Student: How does a nanobody grip a surface that mixes long, charged side chains with hydrophobic ones and exposed backbone? The target is a nucleotidyltransferase domain-containing protein from Bacillaceae.

The target sequence: MAEVHHREAILSKISNILRENLGDKQVTVYLFGSWAKGNIHTSSDIDIAIDHKNLPNGFLYRIRAAFEESTIPYQIDAIDLPNVDENFRNKVFREGIQWDVCKSESPLRTKH

The starting nanobody: EVQLVESGGGLVQAGGSLRLSCVASGIDISGDQMAWYRQPPGNERDWVATIRGTIIYYADSVKGRFTVSRDNAKNTLYLQMNSLEPEDTATYYCWDMWNFIWGQGTLVTVSS

Computed backbone of the complex, before any changes:
Amino acid sequence: MAEVHHREAILSKISNILRENLGDKQVTVYLFGSWAKGNIHTSSDIDIAIDHKNLPNGFLYRIRAAFEESTIPYQIDAIDLPNVDENFRNKVFREGIQWDVCKSESPLRTKH
Amino acid sequence: EVQLVESGGGLVQAGGSLRLSCVASGIDISGDQMAWYRQPPGNERDWVATIRGTIIYYADSVKGRFTVSRDNAKNTLYLQMNSLEPEDTATYYCWDMWNFIWGQGTLVTVSS
């Protein structure tokens, strides 16, 4: 319960930052690594992958800067999914949690 | 009271078929990103399949033999397993990826 609320709060902050910086773009974001598996420790990095077609070079610098300026108490490893090797990309597609920053979606999925 | 409950496991001869069910209670899994994993005796959990919306990804070892489907009206995820091999022997788990909820597992034993 407390672990779920903490994860939700952190992911919500990340979602807001991504939406502010990428919200008018066609992107798909994946959470992967230990956070996607629920293994959240104070030293665990948060791994996110950004899938896109046509983002300009340097977009990661802007996103990483926004994370550094934020109150998020974790290191966030953001990767450019089109630029990683195919095996890594396929693992992210298979095992990552997909997250569409262009839609209003709560990290805790409540459907009625 | 939120839980996922797998069923349909059992003993089956090589070449046979089983259909596993994962029924959710206390939570609505309609449209959720869901996965099937399996844990062979004495080994780690291995990824089997992931469903995101209408897109389904399968592990190479099960492609063409296993099919994932869901029935949102019954709040249920299915795994149809055909042409079973002894290597498919494992405890099978369903996983709601976004809500981070695992089922209890159902044992499948494939005899030669």

Tutor: It has to cover nonpolar surface while finding partners for the polar groups it buries. All structures and binding outcomes here are computed, not measured. Numbering is sequential along each chain, without an antibody scheme. Each mutant is compared with the template, the best design so far.

Student: Give me a call on the binder's Thr50Trp: keep, cut, or indifferent?

Tutor: Cut; predicted binding worsens. Thr50, in CDR2, hydrogen-bonds to the backbone of target Arg94. The mutant has no reliable pose, perhaps because a bulky indole cannot fit where a small hydroxyl approaches the backbone.

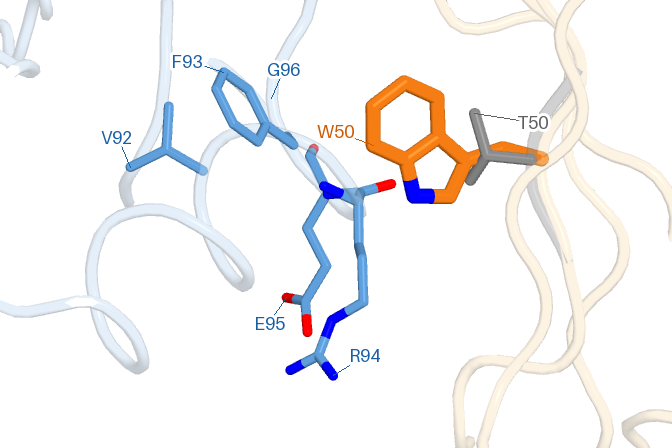
Thr50Trp, laid onto the earlier pose near target Arg94 and Glu95, with the old side chain gray, the new one orange and target residues blue. In every panel, a dashed line is a polar contact in that particular model; a bond that most other predictions lack is treated as absent in the text.

Student: Should I expect Tyr57Trp/Met97Leu to leave binding intact, or change it?

Tutor: Change it, for the worse, the prediction says. Tyr57 in CDR2 rests against target Phe93 and Arg94, and Met97 in CDR3 against target Ile97. No convincing pose remains. Either the larger ring or the branched leucine could spoil the fit.

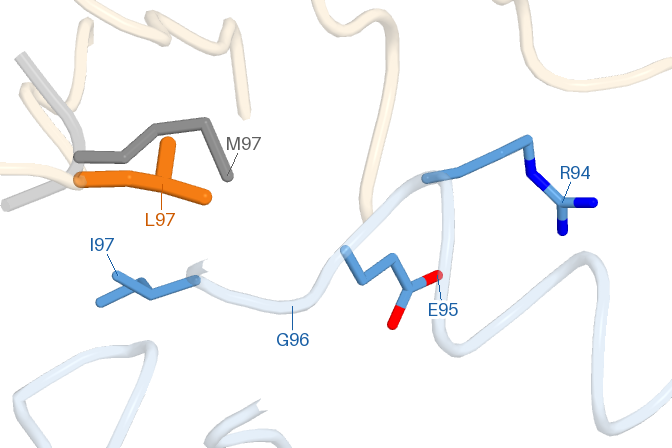
Met97Leu near target Glu95, Gly96 and Ile97.

Student: Tighter or looser binding after Gly31Asn?

Tutor: Neither, really, as modelled. This CDR1 glycine only grazes target Lys111, and asparagine finds no lasting partner.

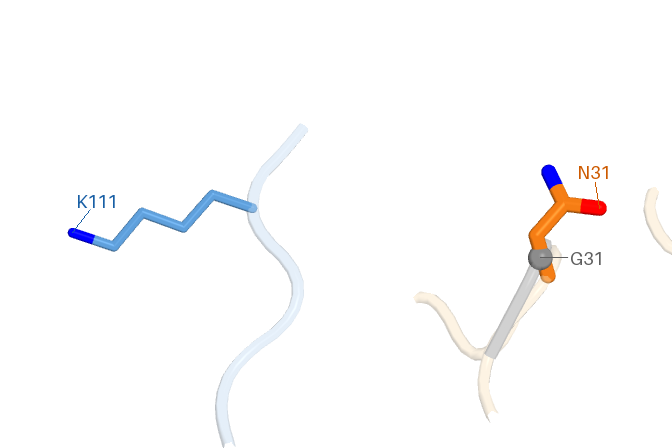
Gly31Asn near target Lys111.

Student: And your call on Gly31Glu?

Tutor: Indifferent; predicted binding is flat. A carboxylate could in principle pair with target Lys111, but it makes no stable contact. Position 31 seems too peripheral to matter much.

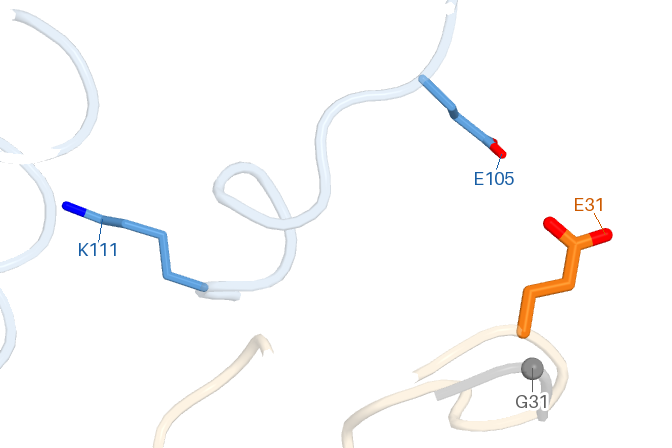
Gly31Glu near target Glu105 and Lys111.

Student: Does Asp32Asn/Arg52Glu leave binding intact, or change it?

Tutor: It changes predicted binding for the worse. Asp32 in CDR1 forms salt bridges with target Arg109 and Lys111, while Arg52 in CDR2 hydrogen-bonds to the backbone of target Phe93 and Gly96. The mutant has no dependable pose. Asparagine removes a charge and glutamate cannot donate to backbone carbonyls, so either could be responsible.

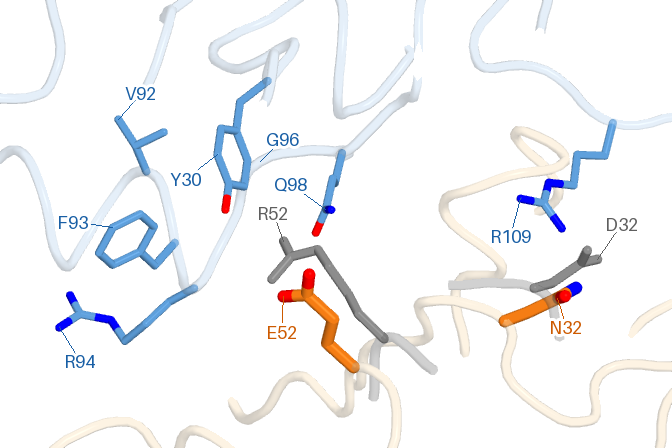
Arg52Glu/Asp32Asn with target Phe93, Gly96, Gln98 and Arg109.

Student: Tighter or looser after Ser30Thr?

Tutor: Neither, in the prediction. This CDR1 position bonds to target Lys111 through its own backbone, which threonine does equally well. Binder Asp28 gains a backbone hydrogen bond to the same lysine without evident benefit. The starting design remains the template.

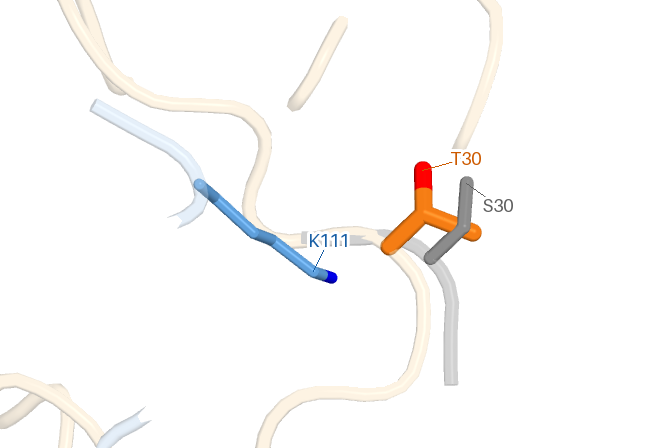
Ser30Thr beside target Lys111.

Student: Keep, cut, or indifferent on Asp28Thr/Phe100Tyr?

Tutor: Keep; predicted binding improves, and this becomes the template. Asp28 in CDR1 only brushes target Lys111 and His112, and threonine has no lasting contact. Phe100 in CDR3 lies against target Arg7, Lys37 and Gly38, whereas tyrosine retains only Gly38. The contacts don't explain the gain, and neither substitution can claim it alone.

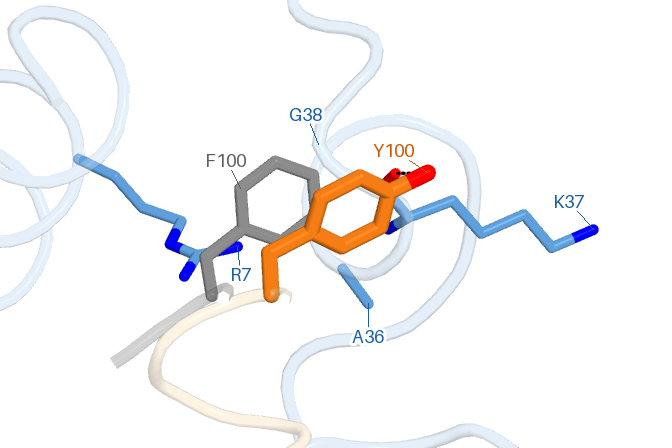
Phe100Tyr near target Arg7, Lys37 and Gly38.

Student: Should I expect Tyr100Trp to change binding?

Tutor: Yes, for the better, as computed. Where tyrosine touches only target Gly38, tryptophan also reaches Glu3, Arg7, Trp35 and Ile40, and hydrogen-bonds to the Trp35 backbone. The broader ring probably covers this partly hydrophobic patch more fully. Trp100 joins the template.

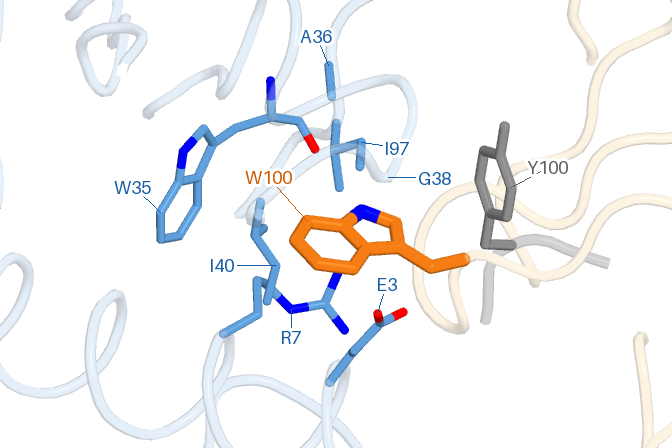
Tyr100Trp among target Glu3, Arg7, Trp35, Gly38 and Ile40.

Student: Tighter or looser after Trp98Asp?

Tutor: Tighter, by prediction, so Asp98 is carried forward. In the template, this CDR3 tryptophan lies against target Ile97, Trp99, Leu108 and Arg109, and its backbone bonds to target Arg7. Aspartate trades all that for a backbone-to-backbone hydrogen bond with Arg109.

Elsewhere, binder Tyr37 meets target Lys37, and binder Trp95 gains contact with target Gly38 and a bond to the Ala36 backbone. Binder Trp100 loses its Gly38 contact and Trp35 bond. Removing bulk may let the neighbors settle better; no salt bridge from Asp98 appears.

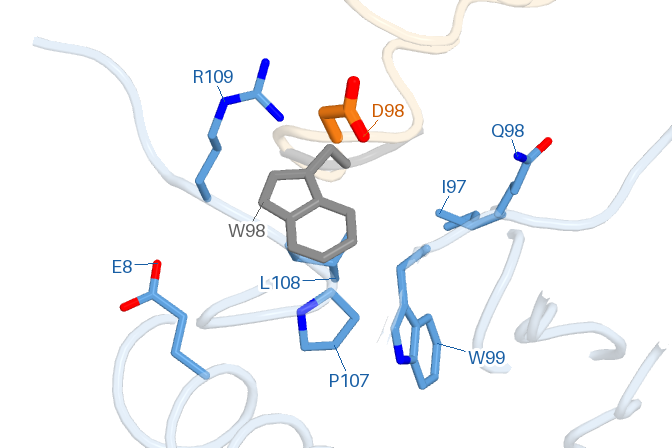
Trp98Asp near target Ile97, Trp99, Leu108 and Arg109.

Student: What's the call on Arg52Asn?

Tutor: Cut; modelled binding worsens. Arginine bonds to the backbone of target Phe93 and Gly96 and leans on target Gln98. Asparagine offers only a hydrogen bond to Gln98, and is probably too short to reach those backbone groups.

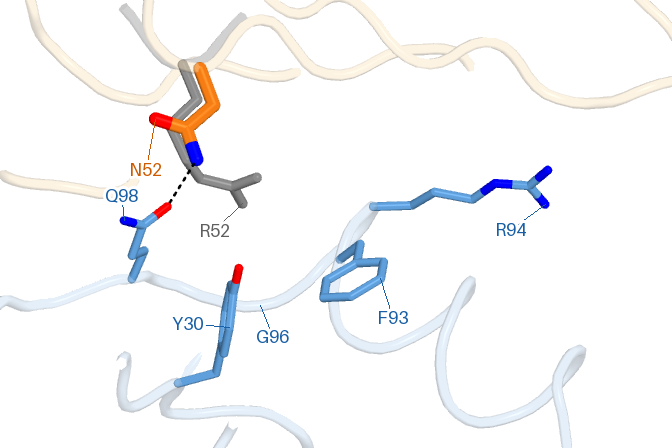
Arg52Asn near target Phe93, Gly96 and Gln98.

Student: Would Thr50Ile leave binding intact?

Tutor: No, it is predicted to become far worse, with no trustworthy pose. Isoleucine keeps threonine's branching but lacks the hydroxyl that bonds to the target's Arg94 backbone. Since tryptophan also fares badly, the position seems to need something small and polar.

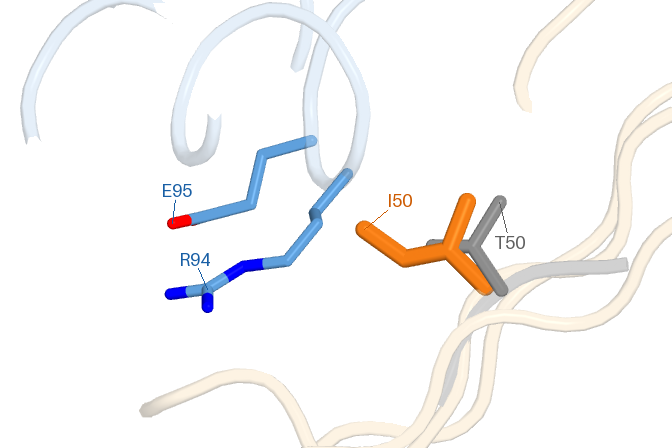
Thr50Ile, laid onto the earlier pose beside target Arg94 and Glu95.

Student: Tighter or looser after Gln33Tyr?

Tutor: Much looser, in the model. Gln33 in CDR1 fits against target Ile97 and Gln98 and bonds to the Gln98 backbone. With tyrosine, no clear pose emerges. A rigid ring may be unable to follow the path of the slender, flexible glutamine.

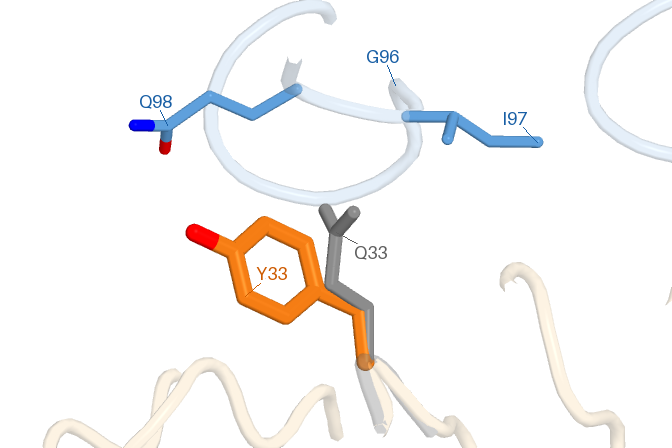
Gln33Tyr, laid onto the earlier pose near target Gly96, Ile97 and Gln98.

Student: Keep, cut, or indifferent on Gln33Asp?

Tutor: Indifferent; predicted binding is flat, but the pose is different. Instead of meeting target Ile97 and Gln98, aspartate contacts target Lys13 and forms a salt bridge with it. That is no evidence that it can do glutamine's job in the original arrangement. The template keeps Gln33.

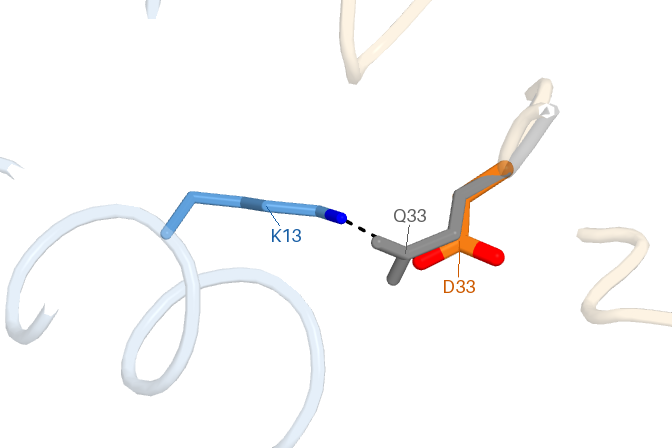
Gln33Asp beside target Lys13, with the old binder laid onto the new pose.

Student: Should I expect Arg52Ile/Asp98Phe to change binding?

Tutor: Yes, greatly for the worse, as predicted, leaving no credible pose. Isoleucine's side chain cannot replace arginine's bonds to the target's Phe93 and Gly96 backbone. Phenylalanine returns bulk to where Asp98 pairs with the target's Arg109 backbone. Both are plausible causes, and this mutant cannot separate them.

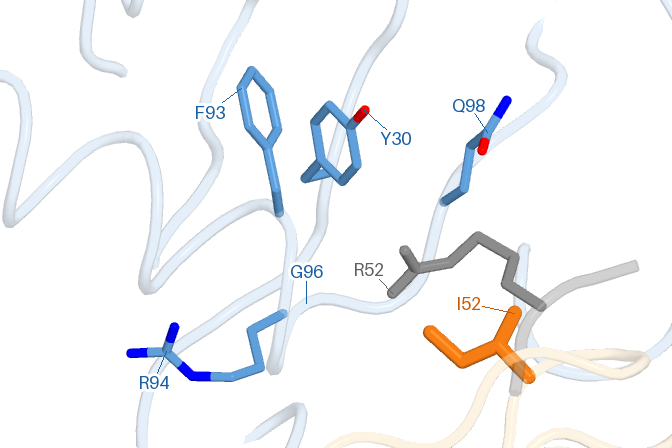
Arg52Ile near target Phe93, Gly96 and Gln98.

Student: Tighter or looser after Gly26Thr?

Tutor: Neither, really, by prediction. Neither residue engages the target from this CDR1 position. Binder Trp100 regains target Gly38, while binder Tyr37 and Met97 lose touch with target Glu95. The template stays as it is.

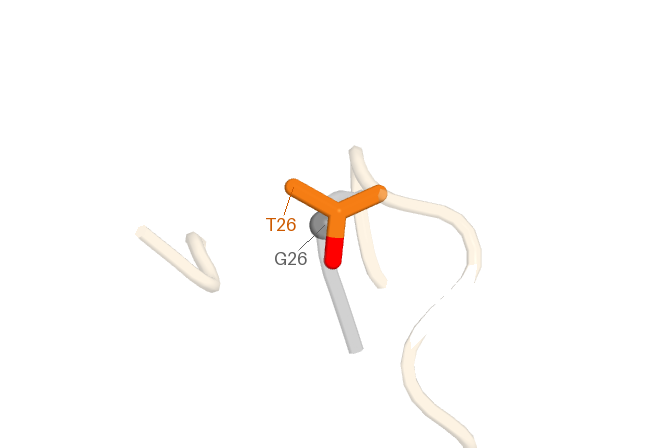
Gly26Thr, with no target residue close enough to be drawn.

Student: Give me a call on Ser30Gln/Trp95Asn.

Tutor: Cut; predicted binding worsens sharply. Position 30 now has no stable contact with either side chain. Trp95 in CDR3, however, covers target Ala36, Lys37 and Gly38 and bonds to the Ala36 backbone, and asparagine keeps none of this.

Binder Tyr37 also loses its bond to target Glu95, binder Tyr57 leaves target Phe93, and binder Trp100 leaves target Ile97, though it regains its bond to the Trp35 backbone. Losing the indole is the likelier cause, but it isn't tested alone.

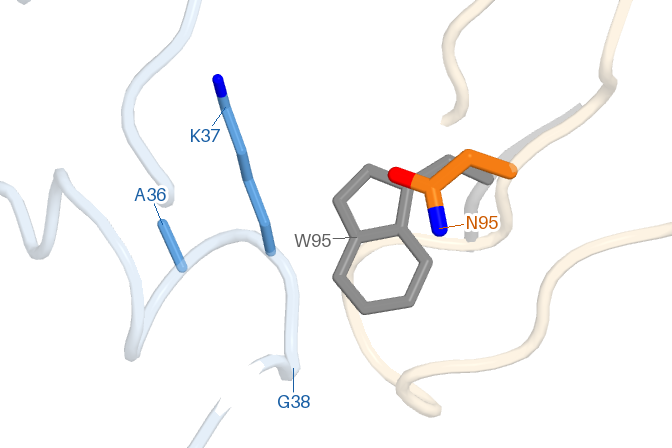
Trp95Asn near target Ala36, Lys37 and Gly38.

Student: Does Asp32Asn/Trp100Ser leave binding intact, or change it?

Tutor: It makes predicted binding far worse, and the pose shifts. Asparagine loses Asp32's salt bridge with target Arg109. Trp100 nestles among target Arg7, Leu11, Trp35, Ile40, Ile97 and Leu108, whereas serine merely skims Arg7 and Glu8.

Binder Gln33 slips off target Ile97, binder Tyr37 and Trp95 lose their bonds to target Glu95 and Ala36, and binder Lys63 comes near the like-charged target Arg94. Both the lost charge and the uncovered hydrophobic patch may contribute.

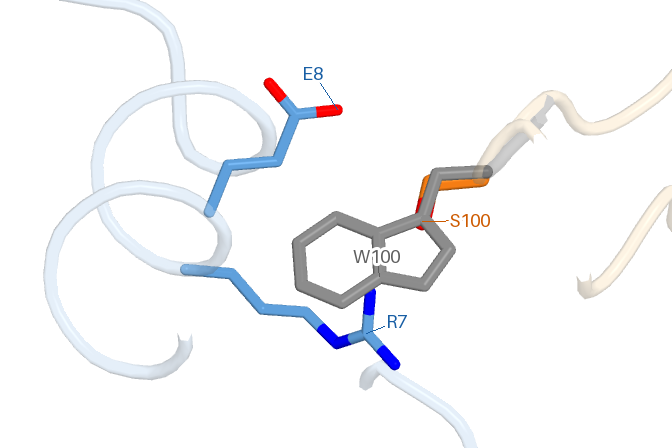
Trp100Ser near target Arg7 and Glu8, with the old binder laid onto the new pose.

Student: Which design comes out best overall?

Tutor: The one carrying Asp28Thr/Trp98Asp/Phe100Trp. Its predicted binding is far better than the starting design's, although confidence in the modelled interface is only moderate.

Its sequence: EVQLVESGGGLVQAGGSLRLSCVASGITISGDQMAWYRQPPGNERDWVATIRGTIIYYADSVKGRFTVSRDNAKNTLYLQMNSLEPEDTATYYCWDMDNWIWGQGTLVTVSS

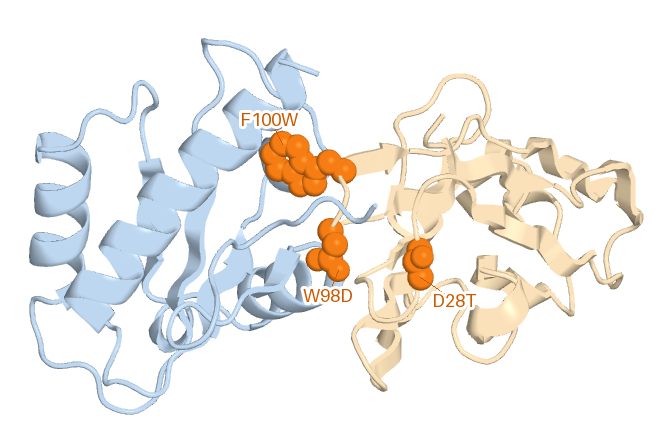
The final complex, with the target pale blue, the binder pale orange and side chains that differ from the start as orange spheres.

Student: So what does this target want from a binder?

Tutor: The predictions favor large aromatics in specific places. Tryptophan at binder position 100 suits the patch around target Trp35 and Ile40, and binder Trp95 covers target Ala36 to Gly38. At binder position 98, small aspartate does better than tryptophan.

They also favor polar side chains of the right reach to meet the target's backbone: binder Thr50 for Arg94, Arg52 for Phe93 and Gly96, and Gln33 for Gln98. Binder Asp32, paired with target Arg109, looks worth retaining, as do binder Tyr57 and Met97, though these and Trp95 are only ever changed alongside another residue. In the framework, binder Tyr37 and Trp102 meet target Lys37, and binder Trp47 rests on target Arg94 and Glu95.

The predictions argue against larger hydrophobic residues at binder position 50, a ring at 33, shortening Arg52 and, less certainly, shrinking Trp95 or Trp100. The single substitutions tried at binder positions 26, 30 and 31 offer no predicted gain.